# Interface mutations in a nanobody modelled against a type I restriction enzyme R protein N-terminal domain-containing protein from Saprospirales

Target sequence: MEINIDLLRYKDQLRVKRQADKRLIFDRIRKKWLVLQPEEMVRQLILEYLLQERGYNSNRISMERGLKVNTLDRRFDLLVYDKEVKPYLLIECKAPQVKISQAVFEQVSWYNSSLQVPYLMVTNGRENYCCWMDYEAKSYRFLDAVPDPG

Starting nanobody: QVQLQESGGGLVQPGGSLRLSCAASGDTSRISISGWYRQAPGHQRELVAVKFRLGPGEYTESVKGRFTISRDNARKMVYLQMNSLKPEDTAVYYCNAVVIVPRGGRGTPYDYWGQGTQVTVSS

Predicted structure:
């Protein structure tokens, strides 16, 4: 149901600097500096968790990828691909103050209807939920761990 | 089971307004997502608007600022307010409901559709 991840153990892996009156954080996938906001910190911490703890390949991760879904423009926080370069794990990140609810999963599942990514995750940095989508059986279930790399 | 019935379509002049209604019956408490789609002759059915349990409605680009989707759970109704109508809005409009149901930590998403209501914007 809920997955316990100590994301703060990866805090020292983050590259942060001050420029003018702003704090910036480095995104090592997109190779650029971003304004450090709470949601961005969650996004970068989950990235480091995937790379450092779960053995995911940075070459198979897209950050804030824009796609068209049912003619709507959508941006997904992380989209992870498997070894065959097929969408594998979709992750939505929220700021720590945003409570994760069933409604959030319903929204992510709807956006995923045309992408058919088998694993969906939602995190606010404190609460973590992951769901497996079985498109053959037209069913889904919540997991007790983030899946291994595809 | 969920059944959907659209109403409120008709003939309107360019610049006019219509309000479409979608009445839901059956096991409606499980409806997660509501939507409106449209299909013009010779075209594929396309999304017009979608409404999630929380947050504002989302719209295809061609109707932004003119159409508003709303959901009244107490009355089991979904509405599409269509303003500033144009001839290219002429289509059959379909109500859509999606059920996402956890079942012992599992769920089965289902799509339900109404039979459609004709909207014609005269030139």
């Amino acid at each position: 149901m809920e997955i316990n991840i100590d994301l703060l153990r990866y805090k020292d892996q983050l590259r942060v600097k001050r420029q003018a009156d702003k704090r910036l954080i480095f995104d090592r996938i997109r190779k650029k500096w971003l304004v450090l906001q709470p949601e961005e910190m969650v996004r970068q911490l989950i990235l480091e968790y995937l790379l450092q703890e779960r053995g995911y390949n940075s070459n198979r991760i897209s950050m804030e990828r824009g796609l068209k879904v049912n003619t709507l423009d959508r941006r997904f926080d992380l989209l992870v691909y498997d070894k065959e370069v097929k969408p594998y794990l979709l992750i939505e990140c929220k700021a720590p103050q945003v409570k994760i609810s069933q409604a959030v999963f319903e929204q992510v599942s709807w956006y995923n209807s045309s992408l058919q990514v088998p694993y969906l995750m939602v995190t606010n940095g404190r609460e973590n939920y992951c769901c497996w989508m079985d498109y053959e059986a037209k069913s889904y279930r919540f997991l007790d761990a983030v899946p291994d790399p595809g | 089971q969920v059944q959907l019935q659209e109403s409120g379509g008709g003939l309107v002049q360019p610049g006019g307004s219509l309000r479409l209604s979608c009445a839901a019956s059956g096991d409606t408490s499980r409806i997660s997502i509501s939507g409106w789609y449209r299909q013009a002759p010779g075209h594929q059915r396309e999304l017009v608007a979608v409404k999630f349990r929380l947050g504002p409605g989302e719209y295809t680009e061609s109707v932004k600022g003119r159409f508003t989707i709303s959901r009244d759970n107490a009355r089991k109704m979904v509405y599409l307010q269509m303003n500033s109508l144009k001839p290219e809005d002429t289509a059959v409009y379909y109500c859509n409901a999606v059920v996402i149901v956890p079942r012992g930590g599992r769920g089965t998403p289902y799509d339900y559709w109404g039979q459609g209501t004709q909207v014609t914007v005269s030139s």

The site comprised a target helix bearing E106, W110 and Y111, the target strand from K138 to F142, and nearby loops. The nanobody's CDR1 and CDR2 faced the helix, while CDR3 ran along the strand. Residues are numbered sequentially along each chain, and those not labelled as the target's belong to the nanobody.

All structures and binding outcomes were computed, not measured. Each mutant was made from and compared with the template, the best design up to that point.

## I33->L

I33->L in CDR1 was expected to weaken the complex greatly. I33 had rested against target W110, but the mutant could not be placed reliably on the target. Leucine differs only in its branching, so side-chain shape may have mattered here. The template kept I33.

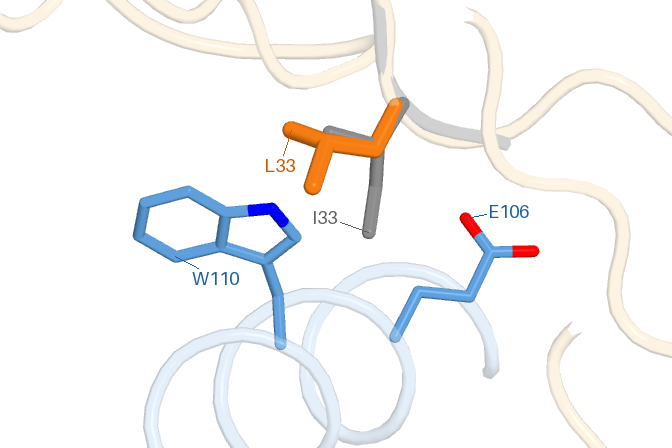
I33->L overlaid on the earlier pose near target E106 and W110, with the old side chain gray, the new one orange and target residues blue. These views use one predicted model apiece and draw its polar contacts as dashes; some don't hold up in repeat predictions, and the text doesn't count them.

## G105->V and P109->F

The predicted effect of G105->V and P109->F, both in CDR3, was strongly beneficial. V105 kept glycine's backbone hydrogen bond to target F142 and added contact with target M1. P109 had only grazed target K138, whereas F109 lay against target S109, M133, K138, S139 and Y140 and formed a backbone hydrogen bond to target K138. R106 lost contact with target Y140.

Added nonpolar burial and longer strand pairing plausibly explained the gain, although the contributions of the mutations could not be separated. This mutant became the template.

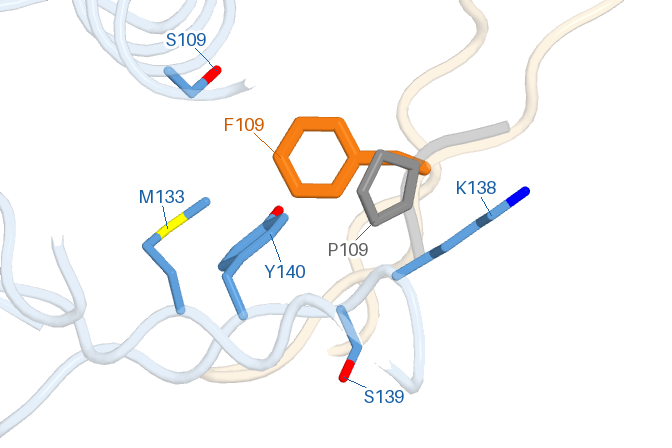
P109->F with target S109, M133, K138, S139 and Y140.

## F52->D and R53->Y

Per the model, F52->D and R53->Y in CDR2 probably lowered affinity sharply. F52 had covered target Q107, W110 and Y111; D52 reached only target Q107, with which it formed a hydrogen bond. Y53 lost arginine's salt bridge to target E106 and found no stable partner. L47 and V50 also left target W110. A new salt bridge from E58 to target R74 apparently could not offset these losses, and the pair was discarded.

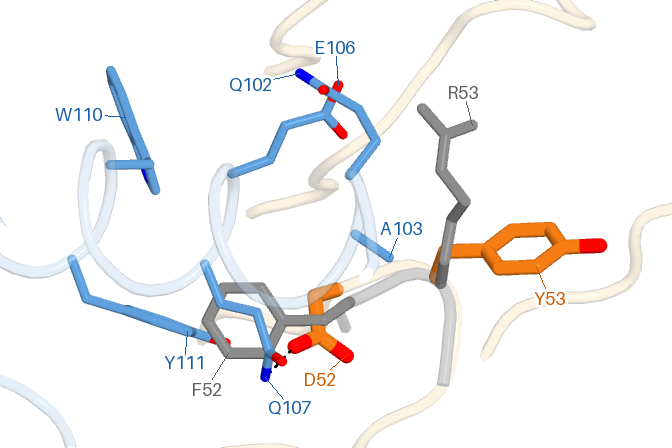
F52->D and R53->Y with target E106, Q107, W110 and Y111.

## Y110->S

Y110->S in CDR3 was expected to strengthen the complex. Neither residue made lasting contact with the target, so no direct interaction explained this. Neighbouring F109 gained contact with target Y135, perhaps because the loop settled differently, while S32 stopped packing against target E106. S110 was carried forward.

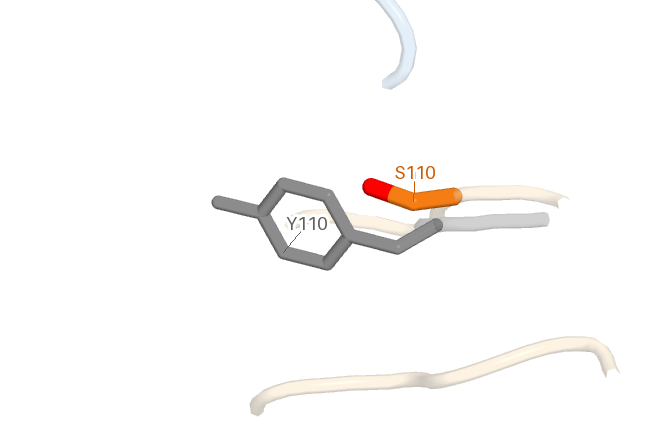
Y110->S, with no target residue near enough to be drawn.

## R106->S

No appreciable effect on affinity was predicted for R106->S in CDR3. R106 had leaned on target R141 despite their shared positive charge, and serine merely brushed target Y140 and R141. Relief of repulsion may have balanced the lost packing. The template retained R106.

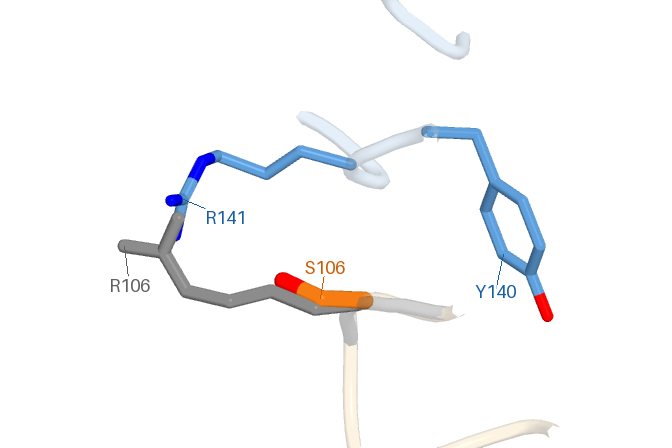
R106->S with target Y140 and R141.

## S32->R

In the model, S32->R in CDR1 left affinity about the same. Serine's hydrogen bond to target E106 gave way to packing and a salt bridge with the same glutamate. One polar interaction seemed to substitute for another, and S32 was kept.

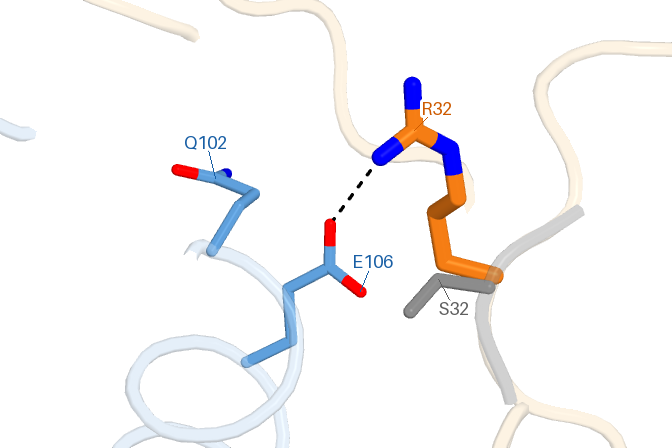
S32->R with target Q102 and E106.

## S32->W

S32->W was expected to weaken the complex greatly. Tryptophan pressed against target E106 without serine's hydrogen bond, and R53 lost its salt bridge to that residue. The bulky ring probably deprived the carboxylate of its polar partners. The mutation was dropped.

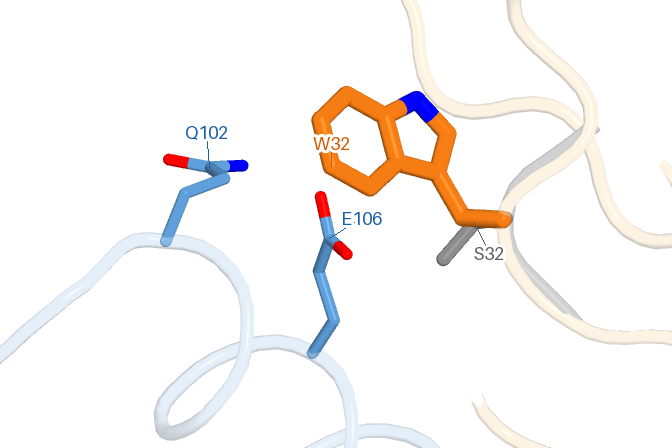
S32->W with target Q102 and E106.

## G107->P

The computed effect of G107->P in CDR3 was strongly detrimental. Proline retained a backbone hydrogen bond to target Y140 and added packing against it, but V105 lost contact with target M1. Proline restricts backbone angles and lacks an amide hydrogen, which may have suited this strand-paired segment poorly. G107 remained.

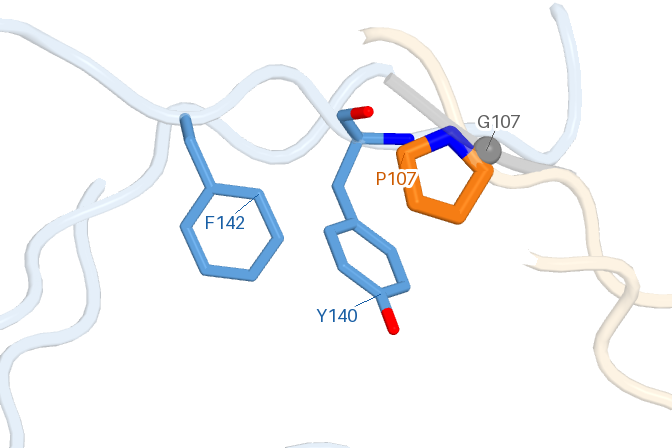
G107->P with target Y140 and F142.

## S32->Y

Per the model, S32->Y probably lowered affinity. Like tryptophan, tyrosine lay against target E106 without forming a hydrogen bond. The salt bridge from R53 survived, which may explain the milder penalty. The template was unchanged.

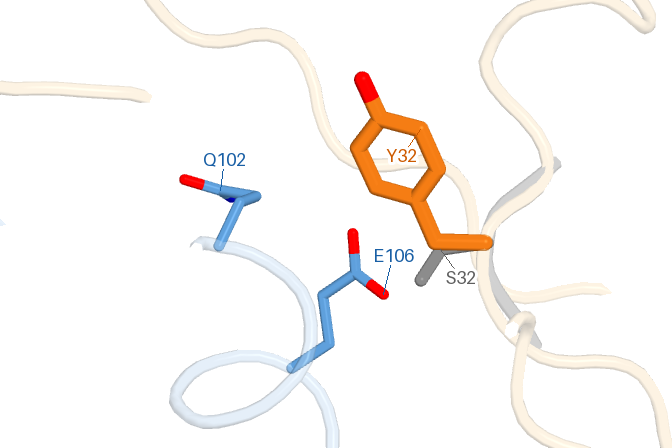
S32->Y with target Q102 and E106.

## F109->E

F109->E in CDR3 was expected to weaken the complex severely. Glutamate kept the backbone hydrogen bond to target K138 but lost the ring's packing against target M133, Y135, K138 and S139. E58 also stopped packing on target Y111. Backbone pairing alone thus appeared insufficient, and the nearby lysine offered no salt bridge in return. F109 was retained.

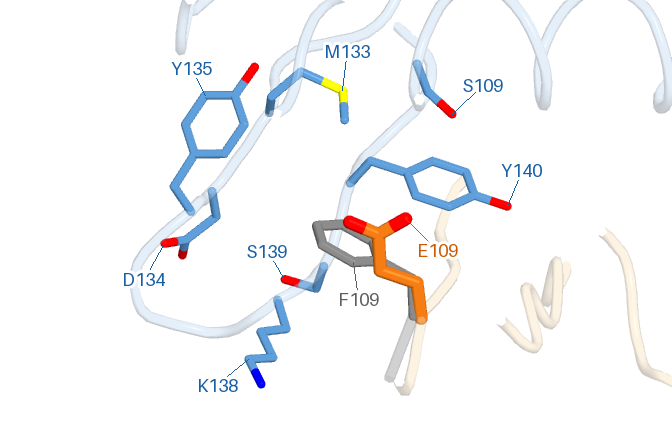
F109->E with target S109, M133, Y135, K138, S139 and Y140.

## F52->E

The predicted effect of F52->E on affinity was strongly detrimental. Glutamate touched target Q107 but no longer reached target W110 or Y111. E58 lost both its hydrogen bond and its packing with target Y111, and E61 came close to the like-charged target D73. With R53 intact, this mutant suggested that exchanging the ring for an acid was costly by itself. It was not adopted.

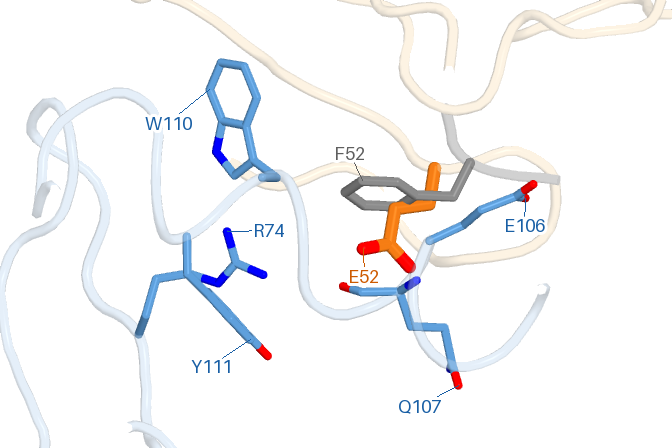
F52->E with target R74, Q107, W110 and Y111.

## I100->F

According to the model, I100->F in CDR3 probably boosted affinity. Phenylalanine preserved isoleucine's contacts with target E106 and Y140 and extended to target S109, while P102 gained contact with target Q102. The larger ring presumably filled the space between the target's helix and strand more completely. This mutant became the template.

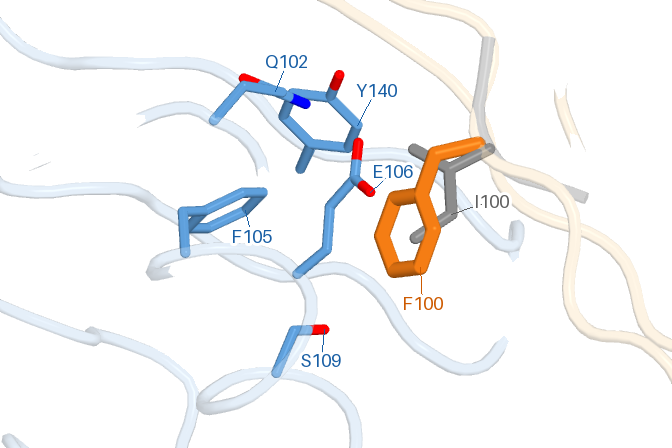
I100->F with target Q102, E106, S109 and Y140.

## I33->S and F100->L

Together, I33->S and F100->L were expected to weaken the complex. S33 only skimmed target W110, on which isoleucine had packed. L100 kept target Y140 but traded target E106 and S109 for target F105. The hydrogen bond from S32 to target E106 and the contact of P102 with target Q102 also disappeared. Either smaller side chain could have been responsible, and neither was kept.

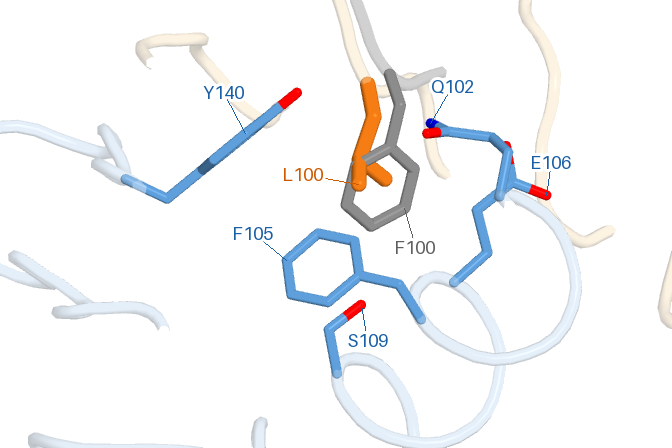
F100->L with target F105, E106, S109 and Y140.

## S110->D

Essentially no effect on affinity was expected from S110->D. Serine had lacked a steady partner, whereas aspartate contacted target K138 and formed a salt bridge with it. Such pairs often gain little at a protein surface, where water already solvates both charges. S110 stayed in the template.

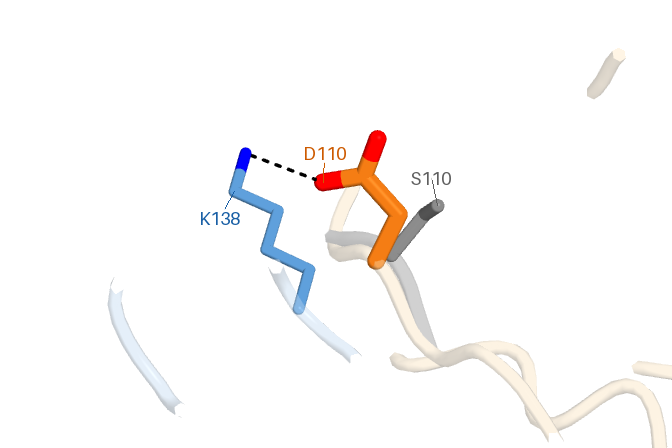
S110->D with target K138.

## V105->L and G107->Y

Per the model, V105->L and G107->Y probably reduced affinity. L105 reproduced valine's contacts with target M1 and F142. Y107 kept the backbone hydrogen bond to target Y140 and added packing against target Q102, Y140 and F142. However, P102 lost target Q102, F100 lost target S109, and E58 no longer packed on target Y111. The added bulk may have displaced existing contacts, though neither mutation was tested alone. Both were discarded.

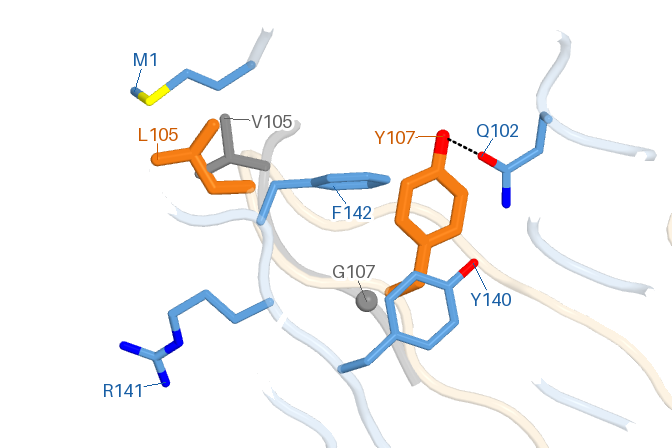
V105->L and G107->Y with target M1, Q102, Y140 and F142.

## F100->I and T108->S

F100->I and T108->S in CDR3 were expected to weaken the complex. Isoleucine still met target E106 and Y140 but not target S109, and P102 lost target Q102. Threonine and serine at 108 both lay only loosely against target K138, S139 and Y140. The decline was consistent with undoing the earlier I100->F gain, although T108->S may have contributed. The template was retained.

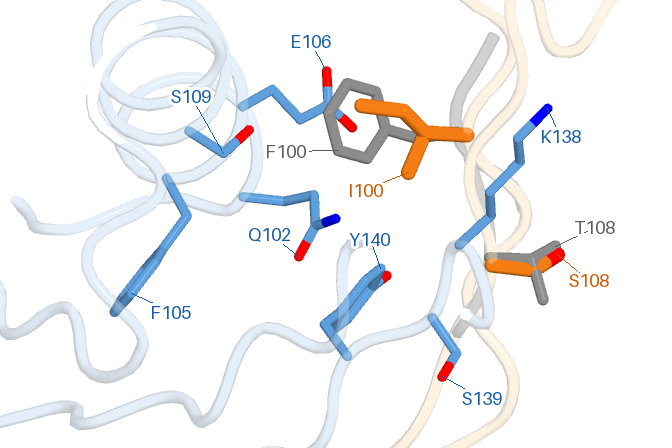
F100->I and T108->S with target Q102, E106, S109, K138, S139 and Y140.

## Final design and target preferences

The best design carried I100->F, G105->V, P109->F and Y110->S. Its interface was modelled with confidence, and its predicted binding was far better than that of the starting nanobody.

Final sequence: QVQLQESGGGLVQPGGSLRLSCAASGDTSRISISGWYRQAPGHQRELVAVKFRLGPGEYTESVKGRFTISRDNARKMVYLQMNSLKPEDTAVYYCNAVVFVPRGVRGTFSDYWGQGTQVTVSS

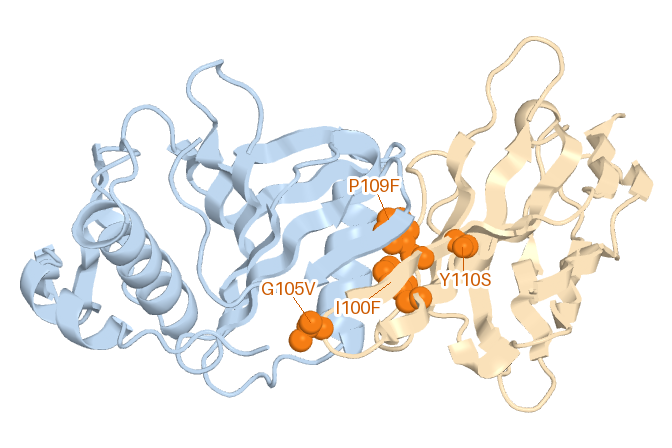
The final complex, with the target pale blue, the nanobody pale orange and side chains that differ from the start shown as orange spheres.

On the target's helix, the predictions favored nonpolar cover for target W110 and Y111, supplied chiefly by F52, with I33, L47 and V50 also lining target W110. Target E106 appeared to want polar partners: a salt bridge from R53, and serine or arginine at 32.

Along the target's strand, they favored CDR3 backbone pairing through V105, G107 and F109, with phenylalanine at 100 bridging to the helix and at 109 lying against target M133 and Y135. Serine or aspartate suited position 110, and arginine or serine served equally at 106.

The predictions argued against acids at 52 or 109, aromatics at 32, leucine at 33 and proline at 107. Adding a salt bridge at 32 or 110 brought no predicted gain.